# A minibinder for leucyl/phenylalanyl-tRNA--protein transferase, one mutation at a time

The surface our binder covers combines strands bearing aromatic and aliphatic side chains with loops rich in polar and acidic ones. It belongs to a leucyl/phenylalanyl-tRNA--protein transferase from Bacteroidota. Every structure and binding outcome we discuss is a computational prediction, not a measurement.

Here is the target: MKYLTPNMPFPDVSEASEEGLLAVGGDLSTKRLLEAYKQGIFPWFSANEPILWWSPDPRFVLFPHKLKVSKIMRQVLKHHDFNITVNQDFKSVITACSKIKRNGQDDTWITKTMITAYLKLYELGFAKSVEVWQDKQLVGGLYGVDLGNGVFCGESMFATVSNASKAGFITFIKNSNYKLIDCQVYTNHLKSLGAEEIPRNEFIKYLYL

And here is the starting binder, 69 residues long: MTEEEARAKIAEVERLQALVNRKFGWTFPLVELVDRHPTNPKYRLTLPTGRIIGVDDALLILRYMLEHQ

The two are predicted to dock like this:
Amino acid sequence: MKYLTPNMPFPDVSEASEEGLLAVGGDLSTKRLLEAYKQGIFPWFSANEPILWWSPDPRFVLFPHKLKVSKIMRQVLKHHDFNITVNQDFKSVITACSKIKRNGQDDTWITKTMITAYLKLYELGFAKSVEVWQDKQLVGGLYGVDLGNGVFCGESMFATVSNASKAGFITFIKNSNYKLIDCQVYTNHLKSLGAEEIPRNEFIKYLYL
Amino acid sequence: MTEEEARAKIAEVERLQALVNRKFGWTFPLVELVDRHPTNPKYRLTLPTGRIIGVDDALLILRYMLEHQ
């Protein structure tokens, strides 16, 4: 049975289903979240669901040296249309991510409970935000978990102006020394930037140096 | 899993989903059949996040919701 009780450790990631579901329940405490990210596990659920914990196989990742920057994006970055910062407004970034309609639906997976939990991770130094500014307006950004192990676990991004999230992502990666960017699951967006699928067991090795 | 086993699990998903709907006033999306093999069909459901799960995952989640209120 894959139900989490208080203080119960996560199952081994090899016990995840074919679709990547590992466990149901538990809590979003800082302790629980740190345990999850250290083992390649992340929460992903909507307000109407219990907490769902995932470890997909394959895992979607970006190796920073494989980052692809299109000709168009080079022009966008060269013209300095965007001012890009780190950790200046985590709350506004995660809040904006929670309001983005994906596939034209009202459902968002970033709940108020998730926002509260990740703000606490940010305050403790385990999460980061990237802000993309245009004329002092927040027009894009992303946030993720960083446990200091050389892996950045990207959670979500948003843009209200074309190319804003890509500009933030590219600038952040170029200015960082991460071994690996954890993208969790496949998206066409991150595929176009050079992300690729790797076996979960290879991804897990990066978490332990 | 056999087609008979899959159909029995789908019937149980539908039964549990009706109980969840009565208890909480919402439902999972309907069952979506995804068949990679002519003789080994897979039945999948779409979560509100858009994530696709198998029948056993759906049973696990639905039972959790009914048991843990």
């Amino acid at each position: 049975m894959k139900y989490l009780t208080p203080n119960m450790p996560f199952p081994d990631v090899s016990e995840a289903s074919e679709e990547g579901l590992l466990a149901v329940g538990g809590d979003l405490s800082t302790k629980r979240l740190l345990e999850a990210y250290k083992q390649g596990i992340f929460p992903w659920f909507s307000a109407n669901e219990p907490i769902l914990w995932w470890s997909p196989d394959p895992r979607f990742v970006l190796f920073p040296h494989k980052l692809k920057v299109s000709k168009i994006m080079r022009q966008v970055l060269k013209h300095h249309d965007f001012n890009i910062t780190v950790n200046q407004d985590f709350k506004s970034v995660i809040t904006a991510c929670s309001k983005i309609k994906r596939n034209g639906q009202d459902d968002t997976w970033i709940t108020k409970t998730m926002i509260t939990a990740y703000l606490k991770l940010y305050e403790l130094g385990f999460a980061k935000s990237v802000e993309v500014w245009q004329d002092k307006q927040l027009v894009g950004g992303l946030y993720g978990v960083d446990l200091g192990n050389g892996v950045f676990c990207g959670e979500s991004m948003f843009a209200t102006v074309s190319n804003a999230s890509k500009a933030g992502f590219i600038t952040f990666i170029k200015n960082s020394n991460y071994k690996l960017i954890d993208c969790q699951v496949y998206t066409n967006h991150l595929k176009s930037l050079g992300a690729e699928e790797i076996p979960r067991n290879e991804f897990i090795k990066y978490l332990y140096l | 899993m056999t087609e008979e086993e899959a159909r029995a699990k789908i019937a149980e998903v539908e039964r549990l989903q009706a109980l969840v709907n009565r208890k909480f006033g919402w439902t999972f999306p309907l069952v979506e059949l995804v068949d990679r093999h002519p003789t080994n069909p897979k039945y999948r459901l779409t979560l509100p996040t858009g994530r696709i799960i198998g029948v056993d995952d759906a049973l696990l989640i639905l039972r959790y919701m009914l048991e843990h209120q």

The binder lays its second helix across the target's Tyr3, Leu21, Val24 and Pro50, while its strands and loops reach the target's Glu18, Glu19, Trp44 and Trp54. Each step mutates the parent sequence, our best design up to then, and is compared with it. Residues are the binder's unless I assign them to the target.

## Step 1: R51F

R51F leaves predicted affinity about the same, so the parent sequence stays. Arg51, in the third strand, lies against the target's Trp44 and Trp54 and hydrogen-bonds to its Glu19 backbone. Phenylalanine gives up the bond but keeps both tryptophans and adds the target's Val185, perhaps an even trade.

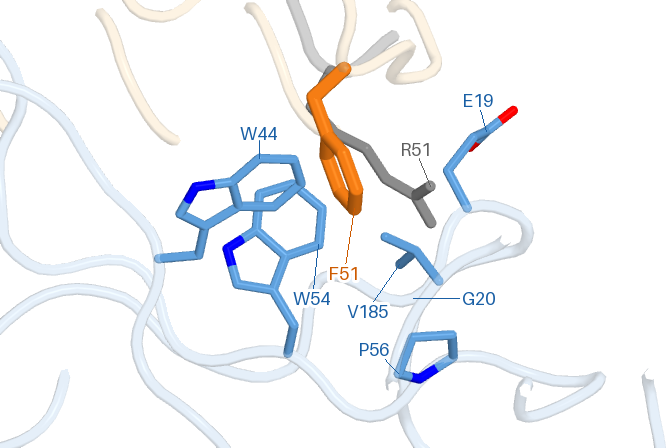
R51F beside target Glu19, Trp44, Trp54 and Val185, with the old side chain gray, the new one orange and the target blue. Only one of the repeated predictions is pictured each time, with dashes for its possible hydrogen bonds; the text counts only contacts that most of the models share.

## Step 2: M65H

M65H is predicted to impair binding, and we drop it. Met65, in the second helix, rests on the target's Pro50. Histidine keeps that contact and even hydrogen-bonds to the target's Asn48 backbone, but a rigid, polar ring may suit the proline less well than a flexible, nonpolar chain.

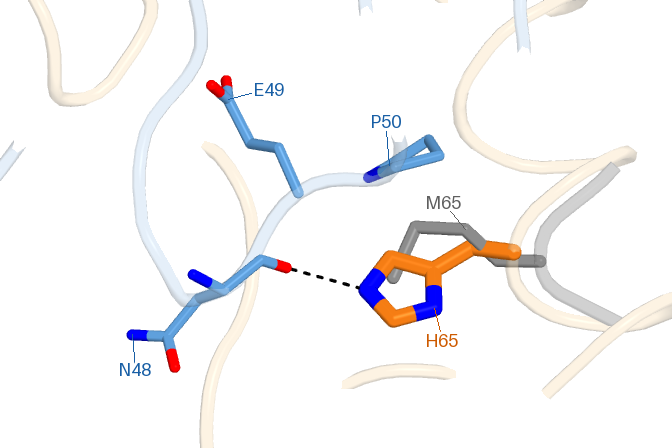
M65H with target Asn48, Glu49 and Pro50.

## Step 3: W26F

With W26F, predicted binding hardly moves, and we keep tryptophan. Either ring at this loop position leans on the target's Asn48, so the smaller one seems sufficient in this parent sequence.

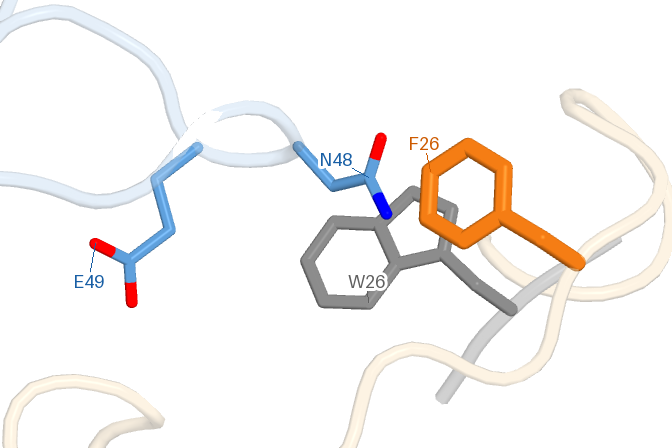
W26F near target Asn48 and Glu49.

## Step 4: R44S

Predicted affinity increases with R44S, giving us a new parent sequence. Arg44, in the second strand, forms a salt bridge with the target's Glu19, whereas serine has no lasting contact. But the neighbors rearrange: Arg51 gains the target's Phe45 and a hydrogen bond to its Trp44 backbone, while Thr49 leaves both residues. That new arrangement may be worth more than the salt bridge.

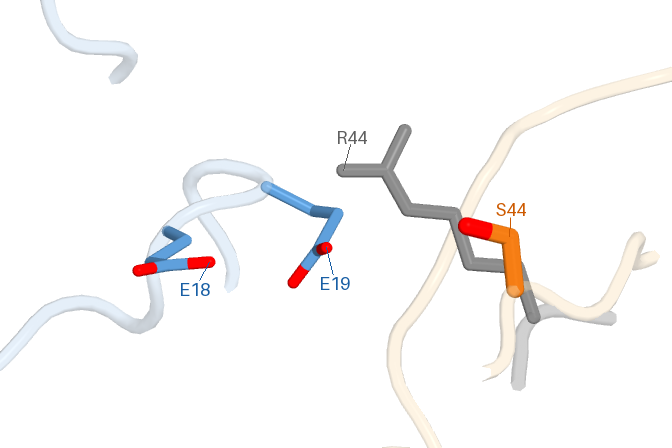
R44S opposite target Glu18 and Glu19.

## Step 5: Q17E

Q17E lowers predicted affinity and is discarded. Neither side chain at this first-helix position steadily touches the target. Arg51 does shift toward the target's Trp54, losing its Phe45 and Ser46, so the added negative charge may act indirectly.

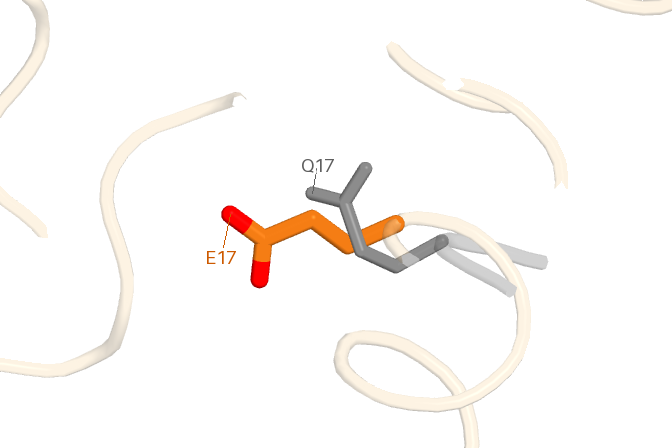
Q17E, with no target residue close enough to draw.

## Step 6: R63Y

R63Y is predicted to impair binding severely, so arginine stays. Both residues, in the second helix, only graze the target's Tyr3. Arg51 shifts as it does in the previous step, but the contacts do not explain so large a loss.

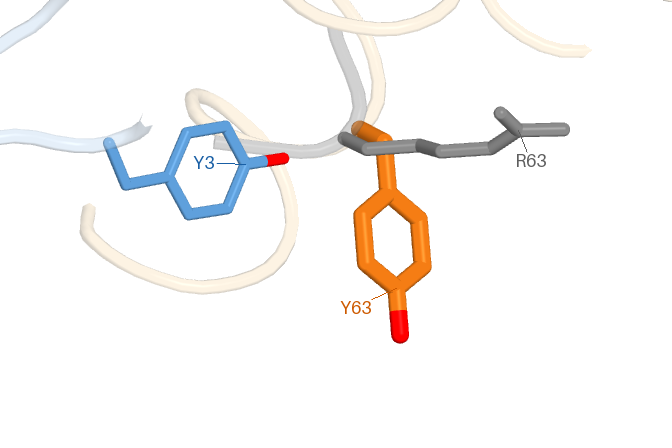
R63Y next to target Tyr3.

## Step 7: I61K

Predicted affinity decreases sharply with I61K, which we reject. Ile61, in the second helix, nestles among the target's Leu21, Pro50 and Leu52. With lysine, the binder cannot be placed reliably, so we have no new contacts to read. Burying a charge in this hydrophobic patch is the likely problem.

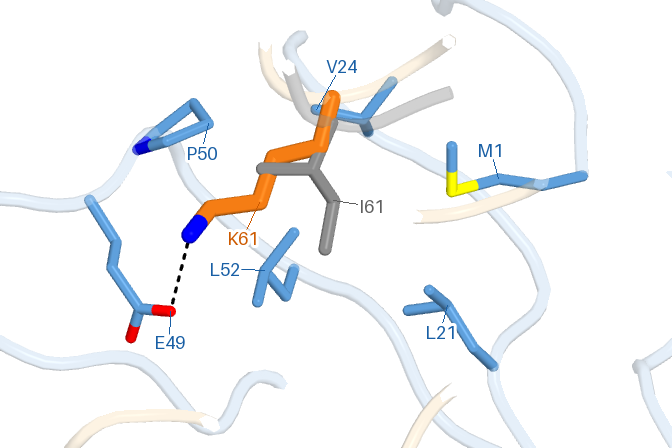
I61K amid target Leu21, Val24, Pro50 and Leu52.

## Step 8: I52R

I52R makes little difference to predicted binding and is not kept. Both side chains at this third-strand position merely brush the target's Glu19 and Trp54, and arginine finds no salt bridge despite the nearby acid.

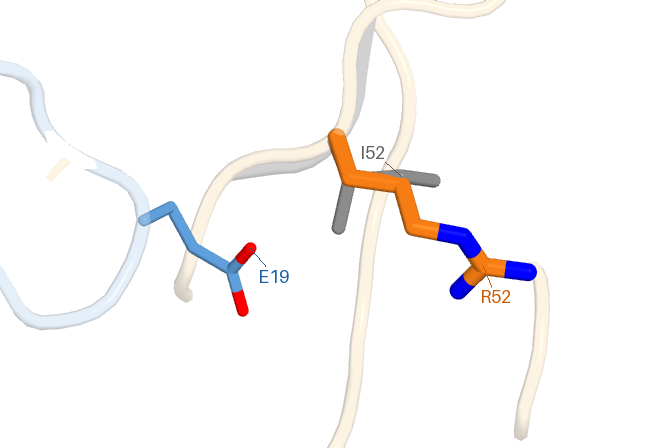
I52R near target Glu19.

## Step 9: L30W

L30W is predicted to impair binding, leaving the parent sequence in place. Like leucine, tryptophan in this loop lies against the target's Glu49, but Leu47 now loses its own contact with that glutamate. The larger ring may crowd the area without finding a new partner.

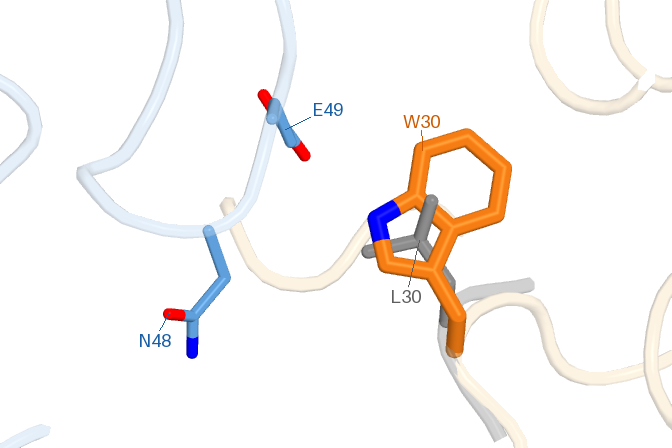
L30W beside target Asn48 and Glu49.

## Step 10: M65F

M65F brings a large decrease in predicted affinity, so methionine remains. Phenylalanine still meets the target's Pro50, while Arg51 again trades the target's Phe45 and Ser46 for its Trp54. Since polar and nonpolar rings both fare worse here, shape and flexibility probably matter more than hydrophobicity alone.

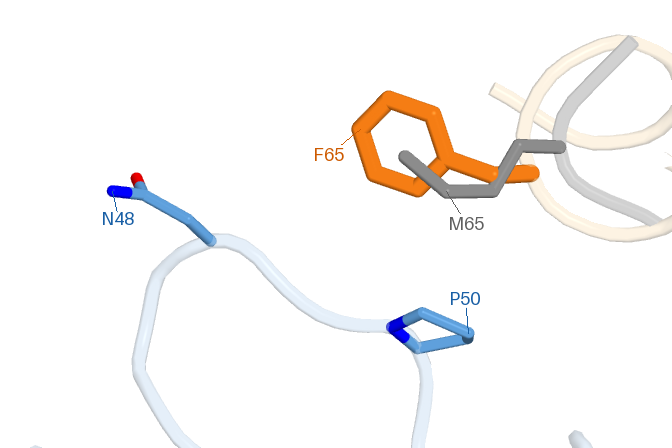
M65F with target Asn48 and Pro50.

## Step 11: T49P

T49P is predicted to improve binding and joins the parent sequence. Thr49, in a loop, by now rests on the target's Asp107; proline only skims its Asn103. Elsewhere, Leu45 gains the target's Glu49 and Trp54, and Asn40 hydrogen-bonds to its Glu18, although Arg51 loses the contacts it gained in step 4. Proline restricts the backbone and may hold the loop in a more useful shape.

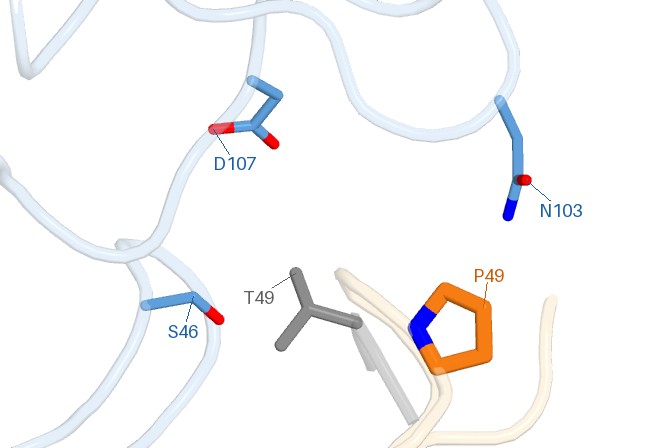
T49P near target Ser46, Asn103 and Asp107.

## Step 12: W26F

On this parent sequence, W26F decreases predicted affinity and is set aside. The ring still touches the target's Asn48, but despite some gains elsewhere, Asn40 and Lys42 lose their links to the target's Glu18 and Glu19, respectively. A mutation's effect can evidently depend on its background.

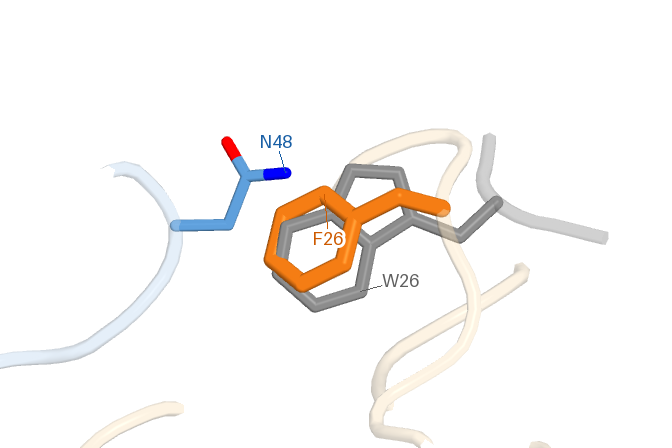
W26F against target Asn48.

## Step 13: E67F

Predicted affinity holds steady with E67F, and we retain glutamate. Glu67, in the second helix, only just reaches the target's Tyr3, and phenylalanine makes no persistent contact, so its hydrophobic surface seems to go unused.

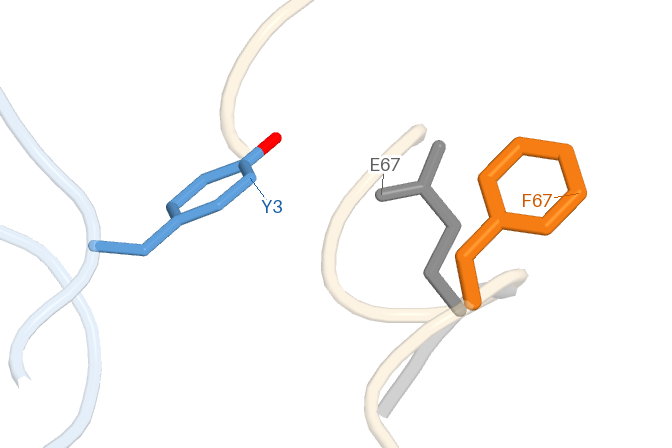
E67F near target Tyr3.

## Step 14: R63N

R63N has no clear effect on predicted binding and is not carried forward. Asparagine, like arginine, stays at the fringe of the target's Tyr3. The positive charge thus looks dispensable, suggesting that the penalty in step 6 comes from tyrosine itself.

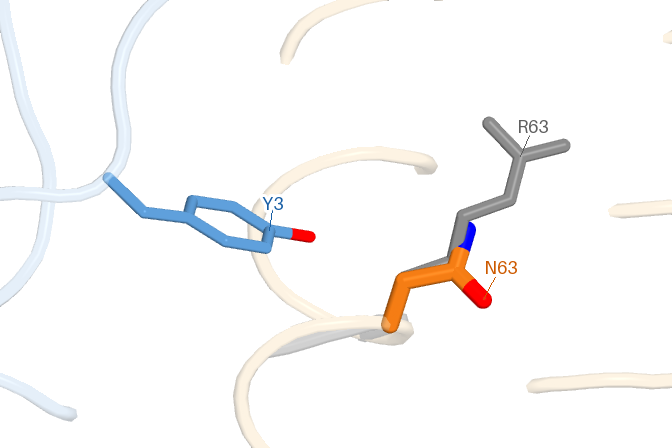
R63N alongside target Tyr3.

## Step 15: K42N

Predicted affinity decreases with K42N, so we keep lysine. From the second strand, Lys42 forms salt bridges with the target's Glu18 and Glu19. Short, neutral asparagine scarcely reaches that Glu19, and Asn40 also loses its hydrogen bond. This acidic loop appears to favor a long, positive side chain here.

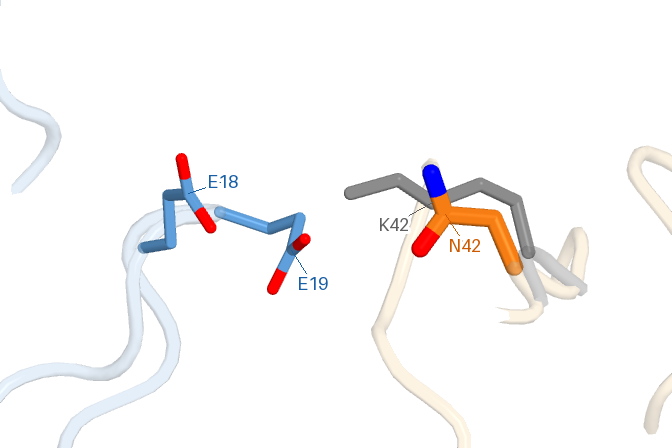
K42N facing target Glu18 and Glu19.

## Step 16: L47G

L47G is predicted to improve binding, and the parent sequence takes it on. Leu47, in a loop, touches the target's Asn48 and makes a backbone hydrogen bond to its Ser46; glycine has only glancing contacts. However, Pro49 now settles against the target's Trp44 and Trp109, and Arg51 regains its bond to that Trp44 backbone. Glycine's small size and backbone freedom probably let the loop fit more closely.

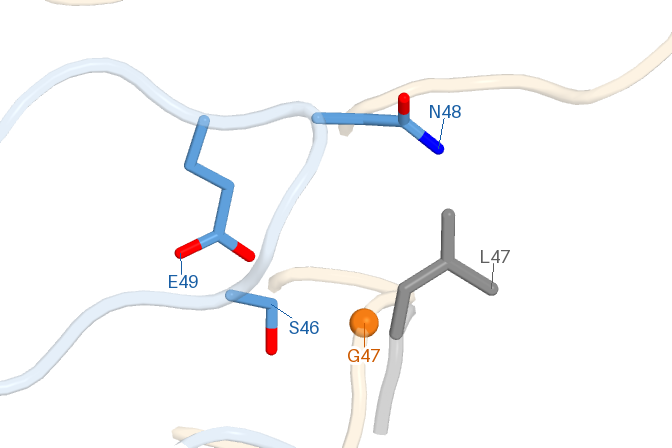
L47G near target Ser46, Asn48 and Glu49.

## Step 17: R51Y

R51Y is predicted to impair binding, so arginine stays. Tyrosine keeps the target's Trp44 and Trp54 and hydrogen-bonds to its Glu19 backbone. It gives up arginine's bond to the target's Trp44 backbone and salt bridge with its Glu49, and Pro49 loses the target's Trp109. The starting design lacks these interactions, which may explain why an aromatic ring is tolerated in step 1.

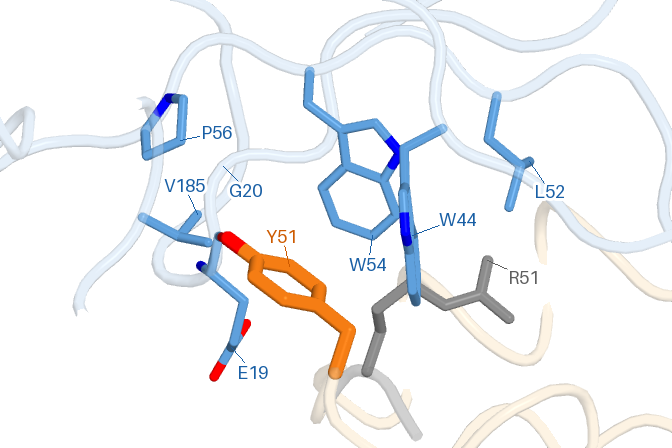
R51Y among target Glu19, Trp44, Leu52, Trp54 and Val185.

## The final design and what this target wants

The best design carries R44S/L47G/T49P, with a confidently modelled interface and far better predicted binding than the start: MTEEEARAKIAEVERLQALVNRKFGWTFPLVELVDRHPTNPKYSLTGPPGRIIGVDDALLILRYMLEHQ

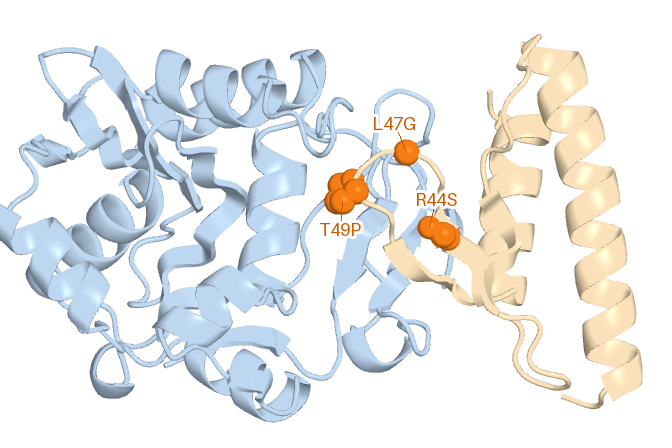
The final complex, with the target pale blue, the binder pale orange and the side chains that differ from the start as orange spheres.

The predictions favor a largely nonpolar helix face, with Ile61 in the target's Leu21, Pro50 and Leu52 patch and flexible Met65 on that proline. Leu60, Tyr64 and His68 cover the target's Tyr3, and Leu45 and Ile53 meet its Trp54, though none of these is varied here.

Positive charge is favored at particular places: Lys42 for the target's Glu18 and Glu19, and Arg51 between its tryptophans and its Glu49. At position 44, small serine does better than arginine. Gly47 and Pro49 seem to shape a loop that fits the target's Trp44 and Trp109, and tryptophan is the safer ring at 26.

The predictions argue against charge at 61, rings at 65, tryptophan at 30, tyrosine at 51 or 63, glutamate at 17 and a short, neutral residue at 42. They suggest this target rewards a well-seated loop more than added bulk.